Researcher: The target is BamE, an outer membrane protein assembly factor from an unclassified Luteibacter, possibly just one domain of it.

Target sequence: MSKLDTVSGTEVTQEKLKSFQKGKTTRQEVIAALGHPPQKSEVLGNEVWTYPFTRITAMPTSPNVSESTVFEFDKKGVLLKAYKTGGTPGKSGNPMLDAAGM

Starting nanobody: QVQLQESGGGLVQAGGSLRLSCKASGITSRIQAMTWYRQAPGKERELVALIIGGLIFNTVDSVKGRFTISRDNVQNTVYLEMNNLKPEDTAVYYCNARLEDDYPNYWGQGTQVTVSS

This is the structural model for those sequences.
Amino acid sequence: MSKLDTVSGTEVTQEKLKSFQKGKTTRQEVIAALGHPPQKSEVLGNEVWTYPFTRITAMPTSPNVSESTVFEFDKKGVLLKAYKTGGTPGKSGNPMLDAAGM
Amino acid sequence: QVQLQESGGGLVQAGGSLRLSCKASGITSRIQAMTWYRQAPGKERELVALIIGGLIFNTVDSVKGRFTISRDNVQNTVYLEMNNLKPEDTAVYYCNARLEDDYPNYWGQGTQVTVSS
């Protein structure tokens, strides 16, 4: 990351995303790893945390980044899903789509 | 059988330093997470620092900049380096490990850290 870039939010690389374990990682562990989520919601009684990230690059040859990392937890606070939404052209925020293609 | 042994605790003056070690033995699969917790008298056990997937090394905000977690994969040992210790850091410190293919968490017996003013 260039010092001239303007960044906001929490960057969660794909490598970091894969390090969280579905069925085992807890809310406390995600907070310790990434900090408190700026956005919380609920889907079908499950808590959903969203970590937005933006980078406005200083170099015109590097694309800007706008994406979010989403963690869904069951009622006991255990990770059910972790995935990306949004992003640059040619990538999706859905891990299944990213795993299936470029 | 997985066993965790903490060491390195003791009595130290405020502003001092300690290095805790957690040695794991009996490991039969990849360790998914190694975590330090602490428990002061009359309080709930709280997470202090963690390593997840060998990629995420972090501490909670209350000890950020003073505590550092690290790992030696050859020795199967995790370290918690504690600097600029304060009386509120006084607690029993516990190591916890979770394996990829194992349901239960494994806990050490704990090591006492006492910080006097």

Where does the nanobody sit?

Modeller: On helical target residues, including E15, K16, S19, E29, A32 and A33, and loop residues such as F20, Q21 and K24. Numbering is sequential along each chain, with no antibody scheme. All structures and outcomes here are computed, not measured.

Researcher: Binder R98, in CDR3, lies against target K24 and forms a salt bridge with E29. What does R98Q do?

Modeller: It ranks worse than the starting design, our incumbent, and no reliable pose emerges. Neutral glutamine cannot form the salt bridge, which probably matters.

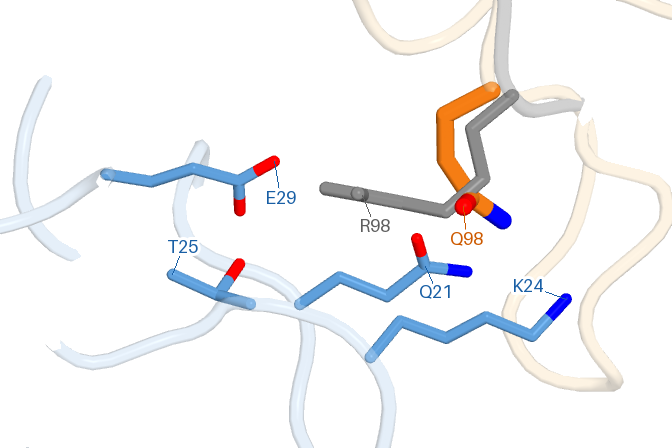
R98Q laid onto the earlier pose near target K24 and E29, with the old side chain gray, the new one orange and target residues blue. In every panel, a dashed line is a polar contact in that particular model; some don't hold up in repeat predictions, and the text doesn't count them.

Researcher: And R98N, at the same K24 and E29 contacts?

Modeller: The calculation disfavors it and leaves the pose uncertain. Asparagine lacks both charge and reach.

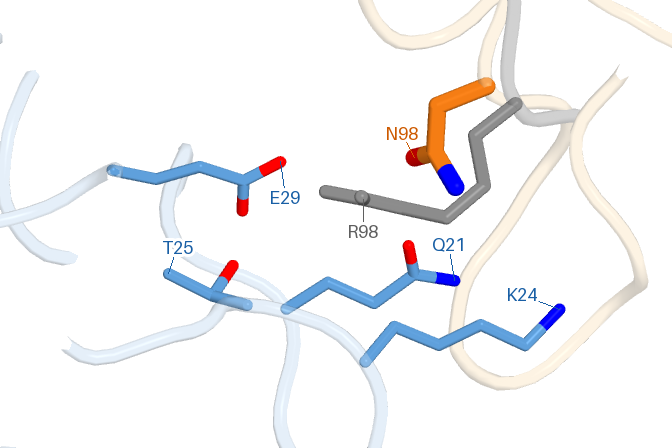
R98N laid onto the earlier pose near target K24 and E29.

Researcher: In CDR2, binder N58 hydrogen-bonds to the backbone of target A32 and A33. What about N58Y?

Modeller: It is predicted to impair binding, with no dependable placement. A bulky ring probably cannot reproduce the small amide's bonds.

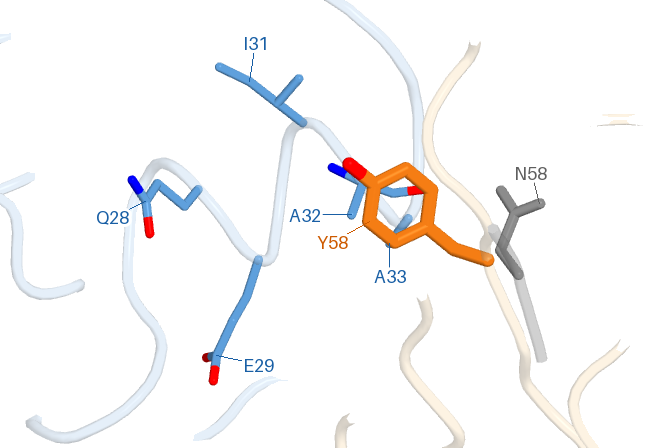
N58Y laid onto the earlier pose near target A32 and A33.

Researcher: Binder I56 nestles against target K16, F20 and A33. How does I56Y fare?

Modeller: It ranks worse, and its pose is unresolved. Tyrosine may be too large for this largely nonpolar spot.

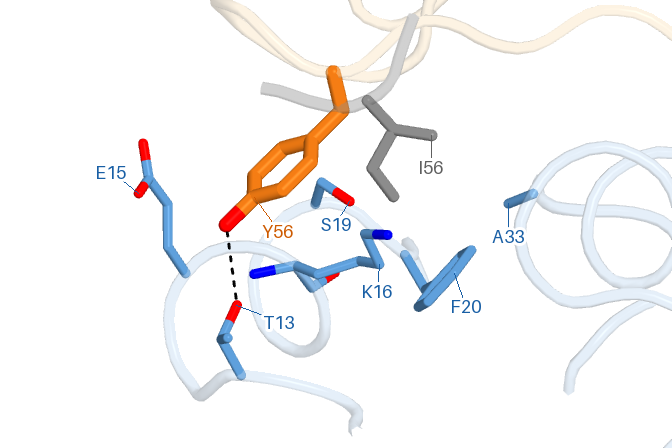
I56Y beside target K16, F20 and A33.

Researcher: Binder Q32, in CDR1, hydrogen-bonds to the target's S19 backbone and rests on Q21. What happens with Q32N?

Modeller: It ranks far better and becomes the incumbent. Asparagine keeps both contacts, and binder L99 gains a backbone hydrogen bond to target Q21. The shorter amide may let the neighboring loop settle closer.

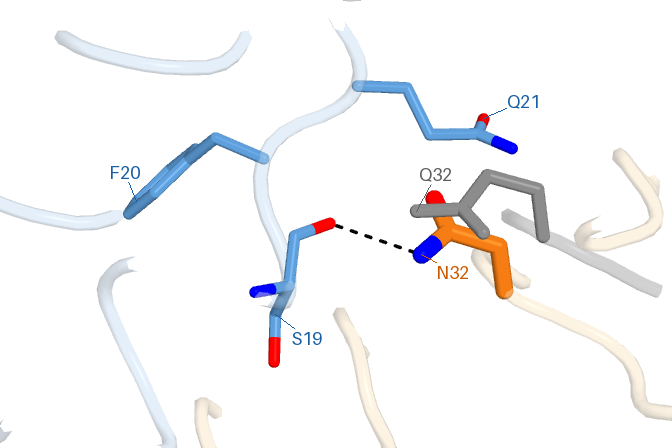
Q32N beside target S19, F20 and Q21.

Researcher: In this incumbent, binder L55 touches target E15 and K16. What about L55Y?

Modeller: That is predicted to diminish binding. Tyrosine touches only E15, and binder L99 and Y103 lose backbone hydrogen bonds to target Q21 and K24, respectively. The ring may nudge the whole binder.

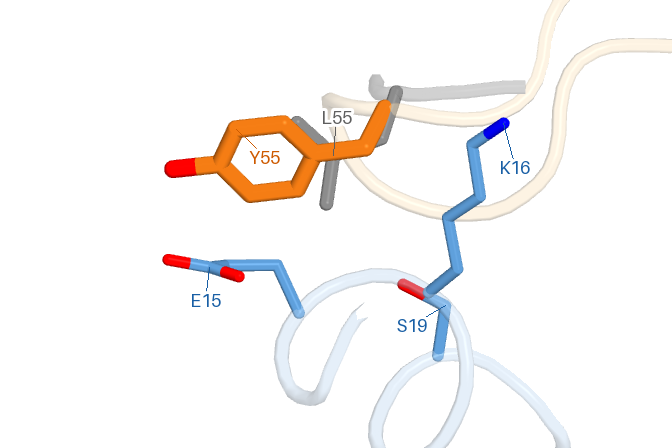
L55Y beside target E15, K16 and S19.

Researcher: Binder I52 sits against target S19 and F20. And I52L?

Modeller: The calculation favors it, so it joins Q32N in the incumbent. Leucine keeps both contacts, while binder V60 now meets target A32. Binder L99 and E100 gain backbone hydrogen bonds to target K24, though Y103 loses its own, and R98 and L99 lose bonds to Q21. Leucine's different branching perhaps seats the binder better.

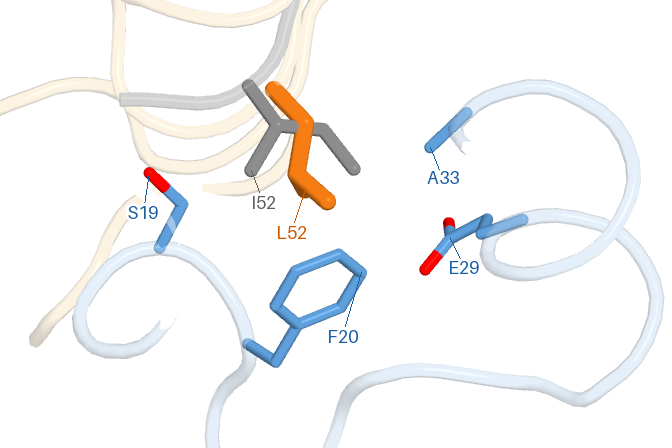
I52L beside target S19 and F20.

Researcher: Binder R98 still contacts target K24 and E29. What does R98W do?

Modeller: It ranks far worse, without a trustworthy pose. Tryptophan offers bulk but no charge for E29.

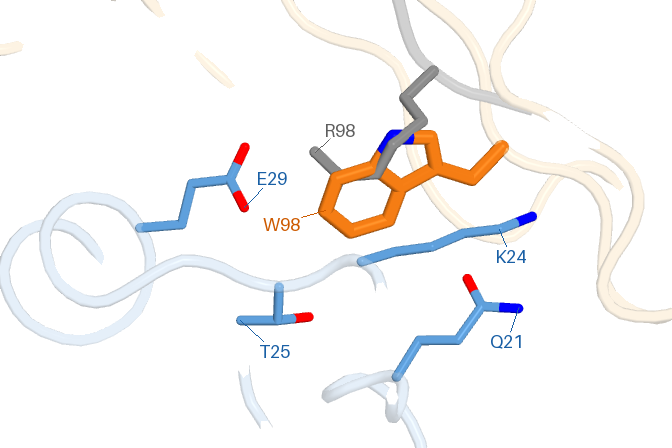
R98W beside target K24 and E29.

Researcher: Binder T59 only grazes target A32. How about T59I?

Modeller: It is strongly disfavored, and the pose is uncertain. So slight a contact doesn't explain that result.

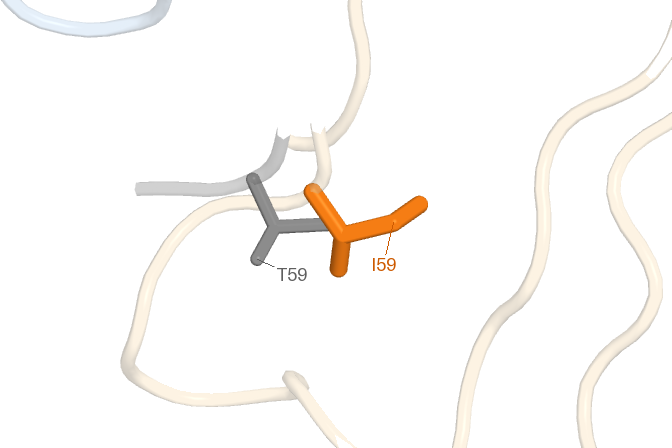
T59I, with no target residue close enough to draw.

Researcher: Binder L50 lies on target E29, A32 and A33. What follows from L50F?

Modeller: It is predicted to impair binding greatly, leaving no convincing pose. The alanines present a shallow surface, and a rigid ring may hold the binder away from it.

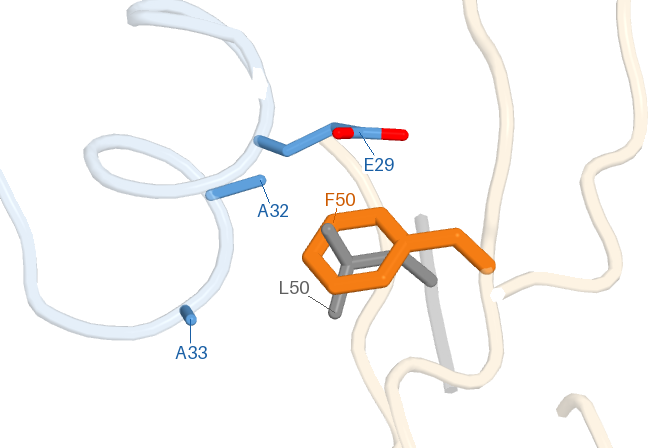
L50F beside target E29, A32 and A33.

Researcher: What about R98N in the present incumbent, where arginine has the same K24 and E29 contacts?

Modeller: Here it ranks far worse, again with no settled pose. The carried changes apparently cannot make up for the missing salt bridge.

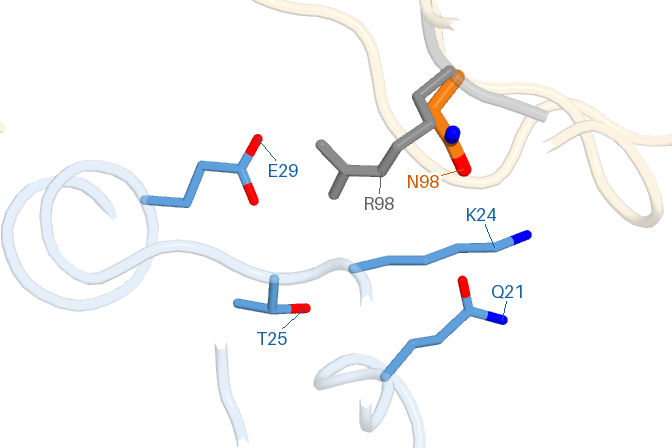
R98N laid onto the earlier pose near target K24 and E29.

Researcher: Binder L52 rests on target S19 and F20. And L52S?

Modeller: The calculation strongly disfavors it. The binder adopts a different pose, with serine hydrogen-bonding to target E72 and Y83. Losing the nonpolar contact with F20 probably destabilizes the original arrangement.

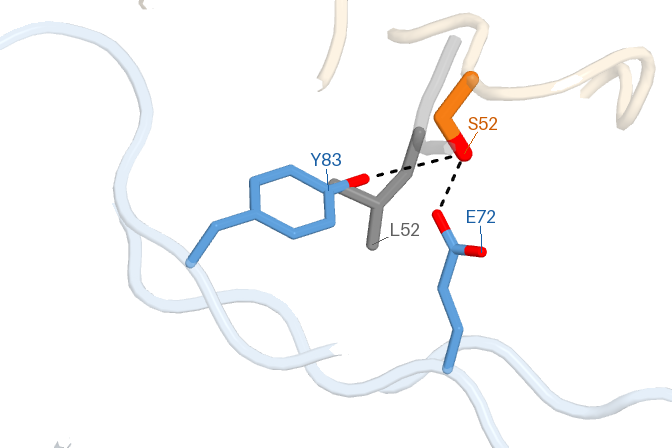
L52S beside target E72 and Y83, with the old binder laid onto the new pose.

Researcher: How does I56E fare, given isoleucine's contacts with target K16, F20 and A33?

Modeller: Far worse in the ranking, with no reliable placement. Although K16 is positive, burying a carboxylate against F20 and A33 is probably costly.

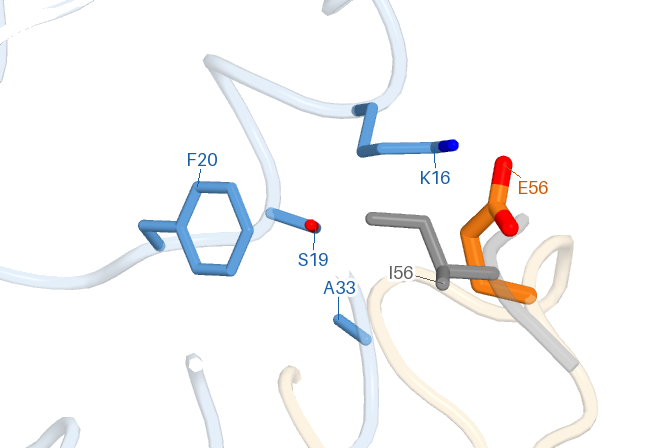
I56E beside target K16, F20 and A33.

Researcher: What does R98K do to the binder's contacts with target K24 and E29?

Modeller: The variant ranks worse. Lysine keeps both and adds a hydrogen bond to the K24 backbone, while binder L99 regains its bond to target Q21. However, binder V60 leaves target A32, and binder E100 loses its K24 bond. Positive charge seems to preserve the pose, with arginine's longer, broader tip fitting better.

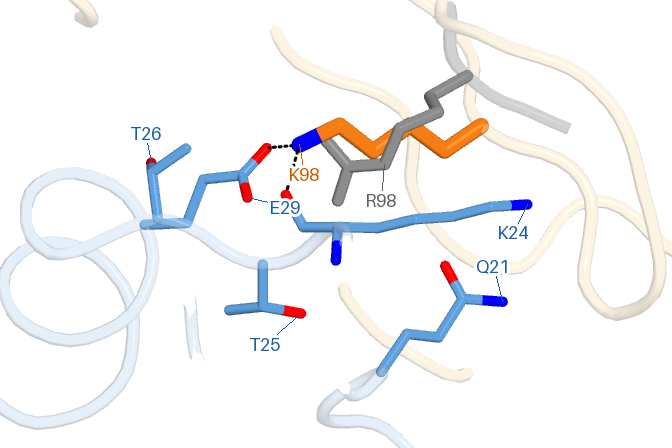
R98K beside target Q21, K24 and E29.

Researcher: And L52N, where leucine meets target S19 and F20?

Modeller: It is predicted to diminish binding sharply, and its pose is unresolved. Asparagine resembles leucine in shape but is polar, suggesting that F20 needs a hydrophobic partner.

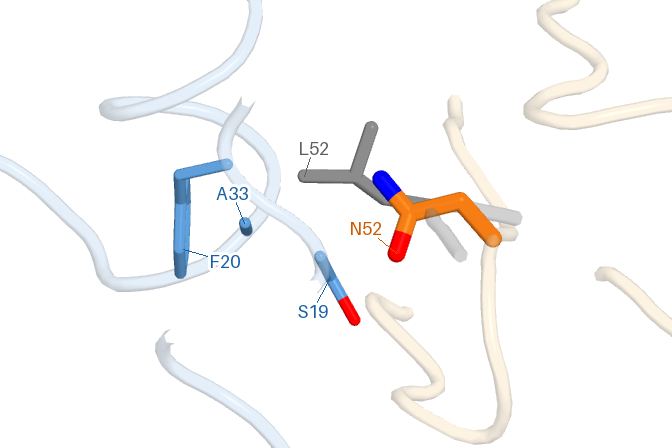
L52N laid onto the earlier pose near target S19 and F20.

Researcher: Binder G53 just brushes target S19. What about G53F?

Modeller: It ranks far worse, with no credible pose. The ring may not fit, or the loop may need glycine's backbone flexibility.

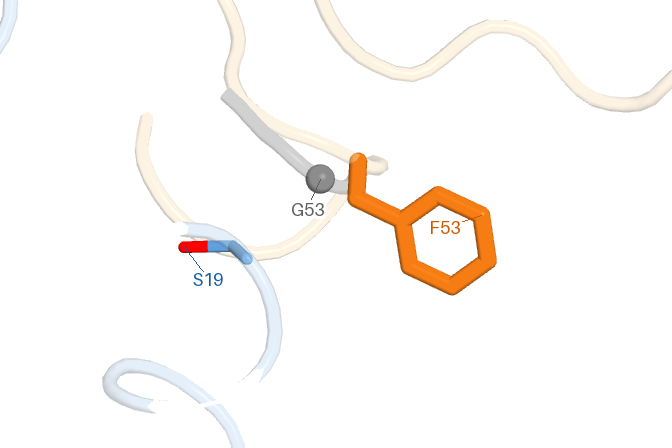
G53F beside target S19.

Researcher: How about L50I, where leucine covers target E29, A32 and A33?

Modeller: It is predicted to improve binding and is carried into the incumbent. Isoleucine touches the same residues, so the contacts don't explain the gain, though its shape may fit more snugly.

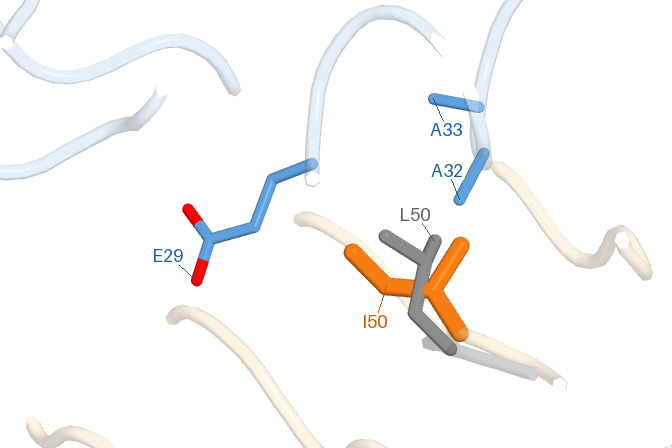
L50I beside target E29, A32 and A33.

Researcher: Binder L55 now touches just target E15. What does L55V do?

Modeller: It ranks about the same, so the incumbent keeps leucine. Valine touches E15 and K16, suggesting that a smaller aliphatic side chain suffices here.

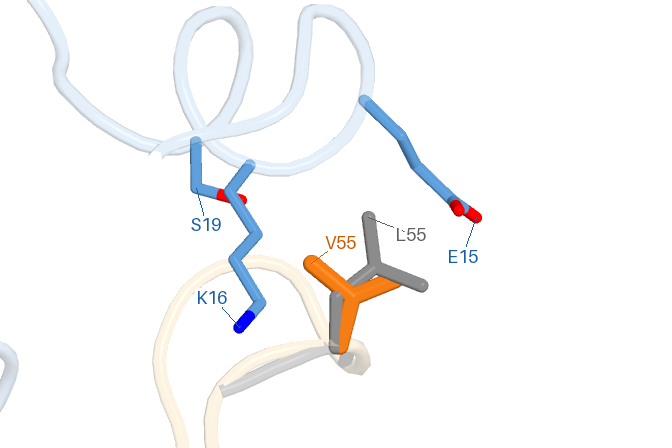
L55V beside target E15 and K16.

Researcher: Which design is best overall?

Modeller: The one carrying Q32N, I52L and L50I. It ranks far better than the start, and its interface is predicted with confidence.

Final nanobody: QVQLQESGGGLVQAGGSLRLSCKASGITSRINAMTWYRQAPGKERELVAIILGGLIFNTVDSVKGRFTISRDNVQNTVYLEMNNLKPEDTAVYYCNARLEDDYPNYWGQGTQVTVSS

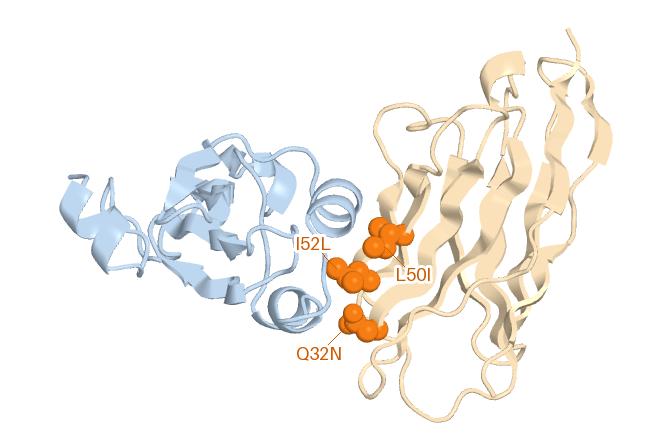
The whole final complex, with the target pale blue, the binder pale orange and side chains that differ from the start as orange spheres.

Researcher: So what does this target want from a binder?

Modeller: The predictions favor aliphatic side chains over the target's F20, A32 and A33: isoleucine at binder positions 50 and 56, and leucine at 52. Binder L47 and V60 extend that surface, although neither was varied, and position 55 accepts leucine or valine.

Around this patch, they favor small amides that bond to the target backbone, with binder N32 reaching S19 and binder N58 reaching A32 and A33. Arginine is preferred at 98 to pair with target E29, while the CDR3 backbone bonds to target Q21 and K24.

They disfavor aromatic replacements at binder positions 50, 53, 55, 56, 58 and 98, polar residues at 52, an acid at 56, isoleucine at 59 and any loss of positive charge at 98. The predicted gains all come from small adjustments of length or branching that keep the side chain's chemistry.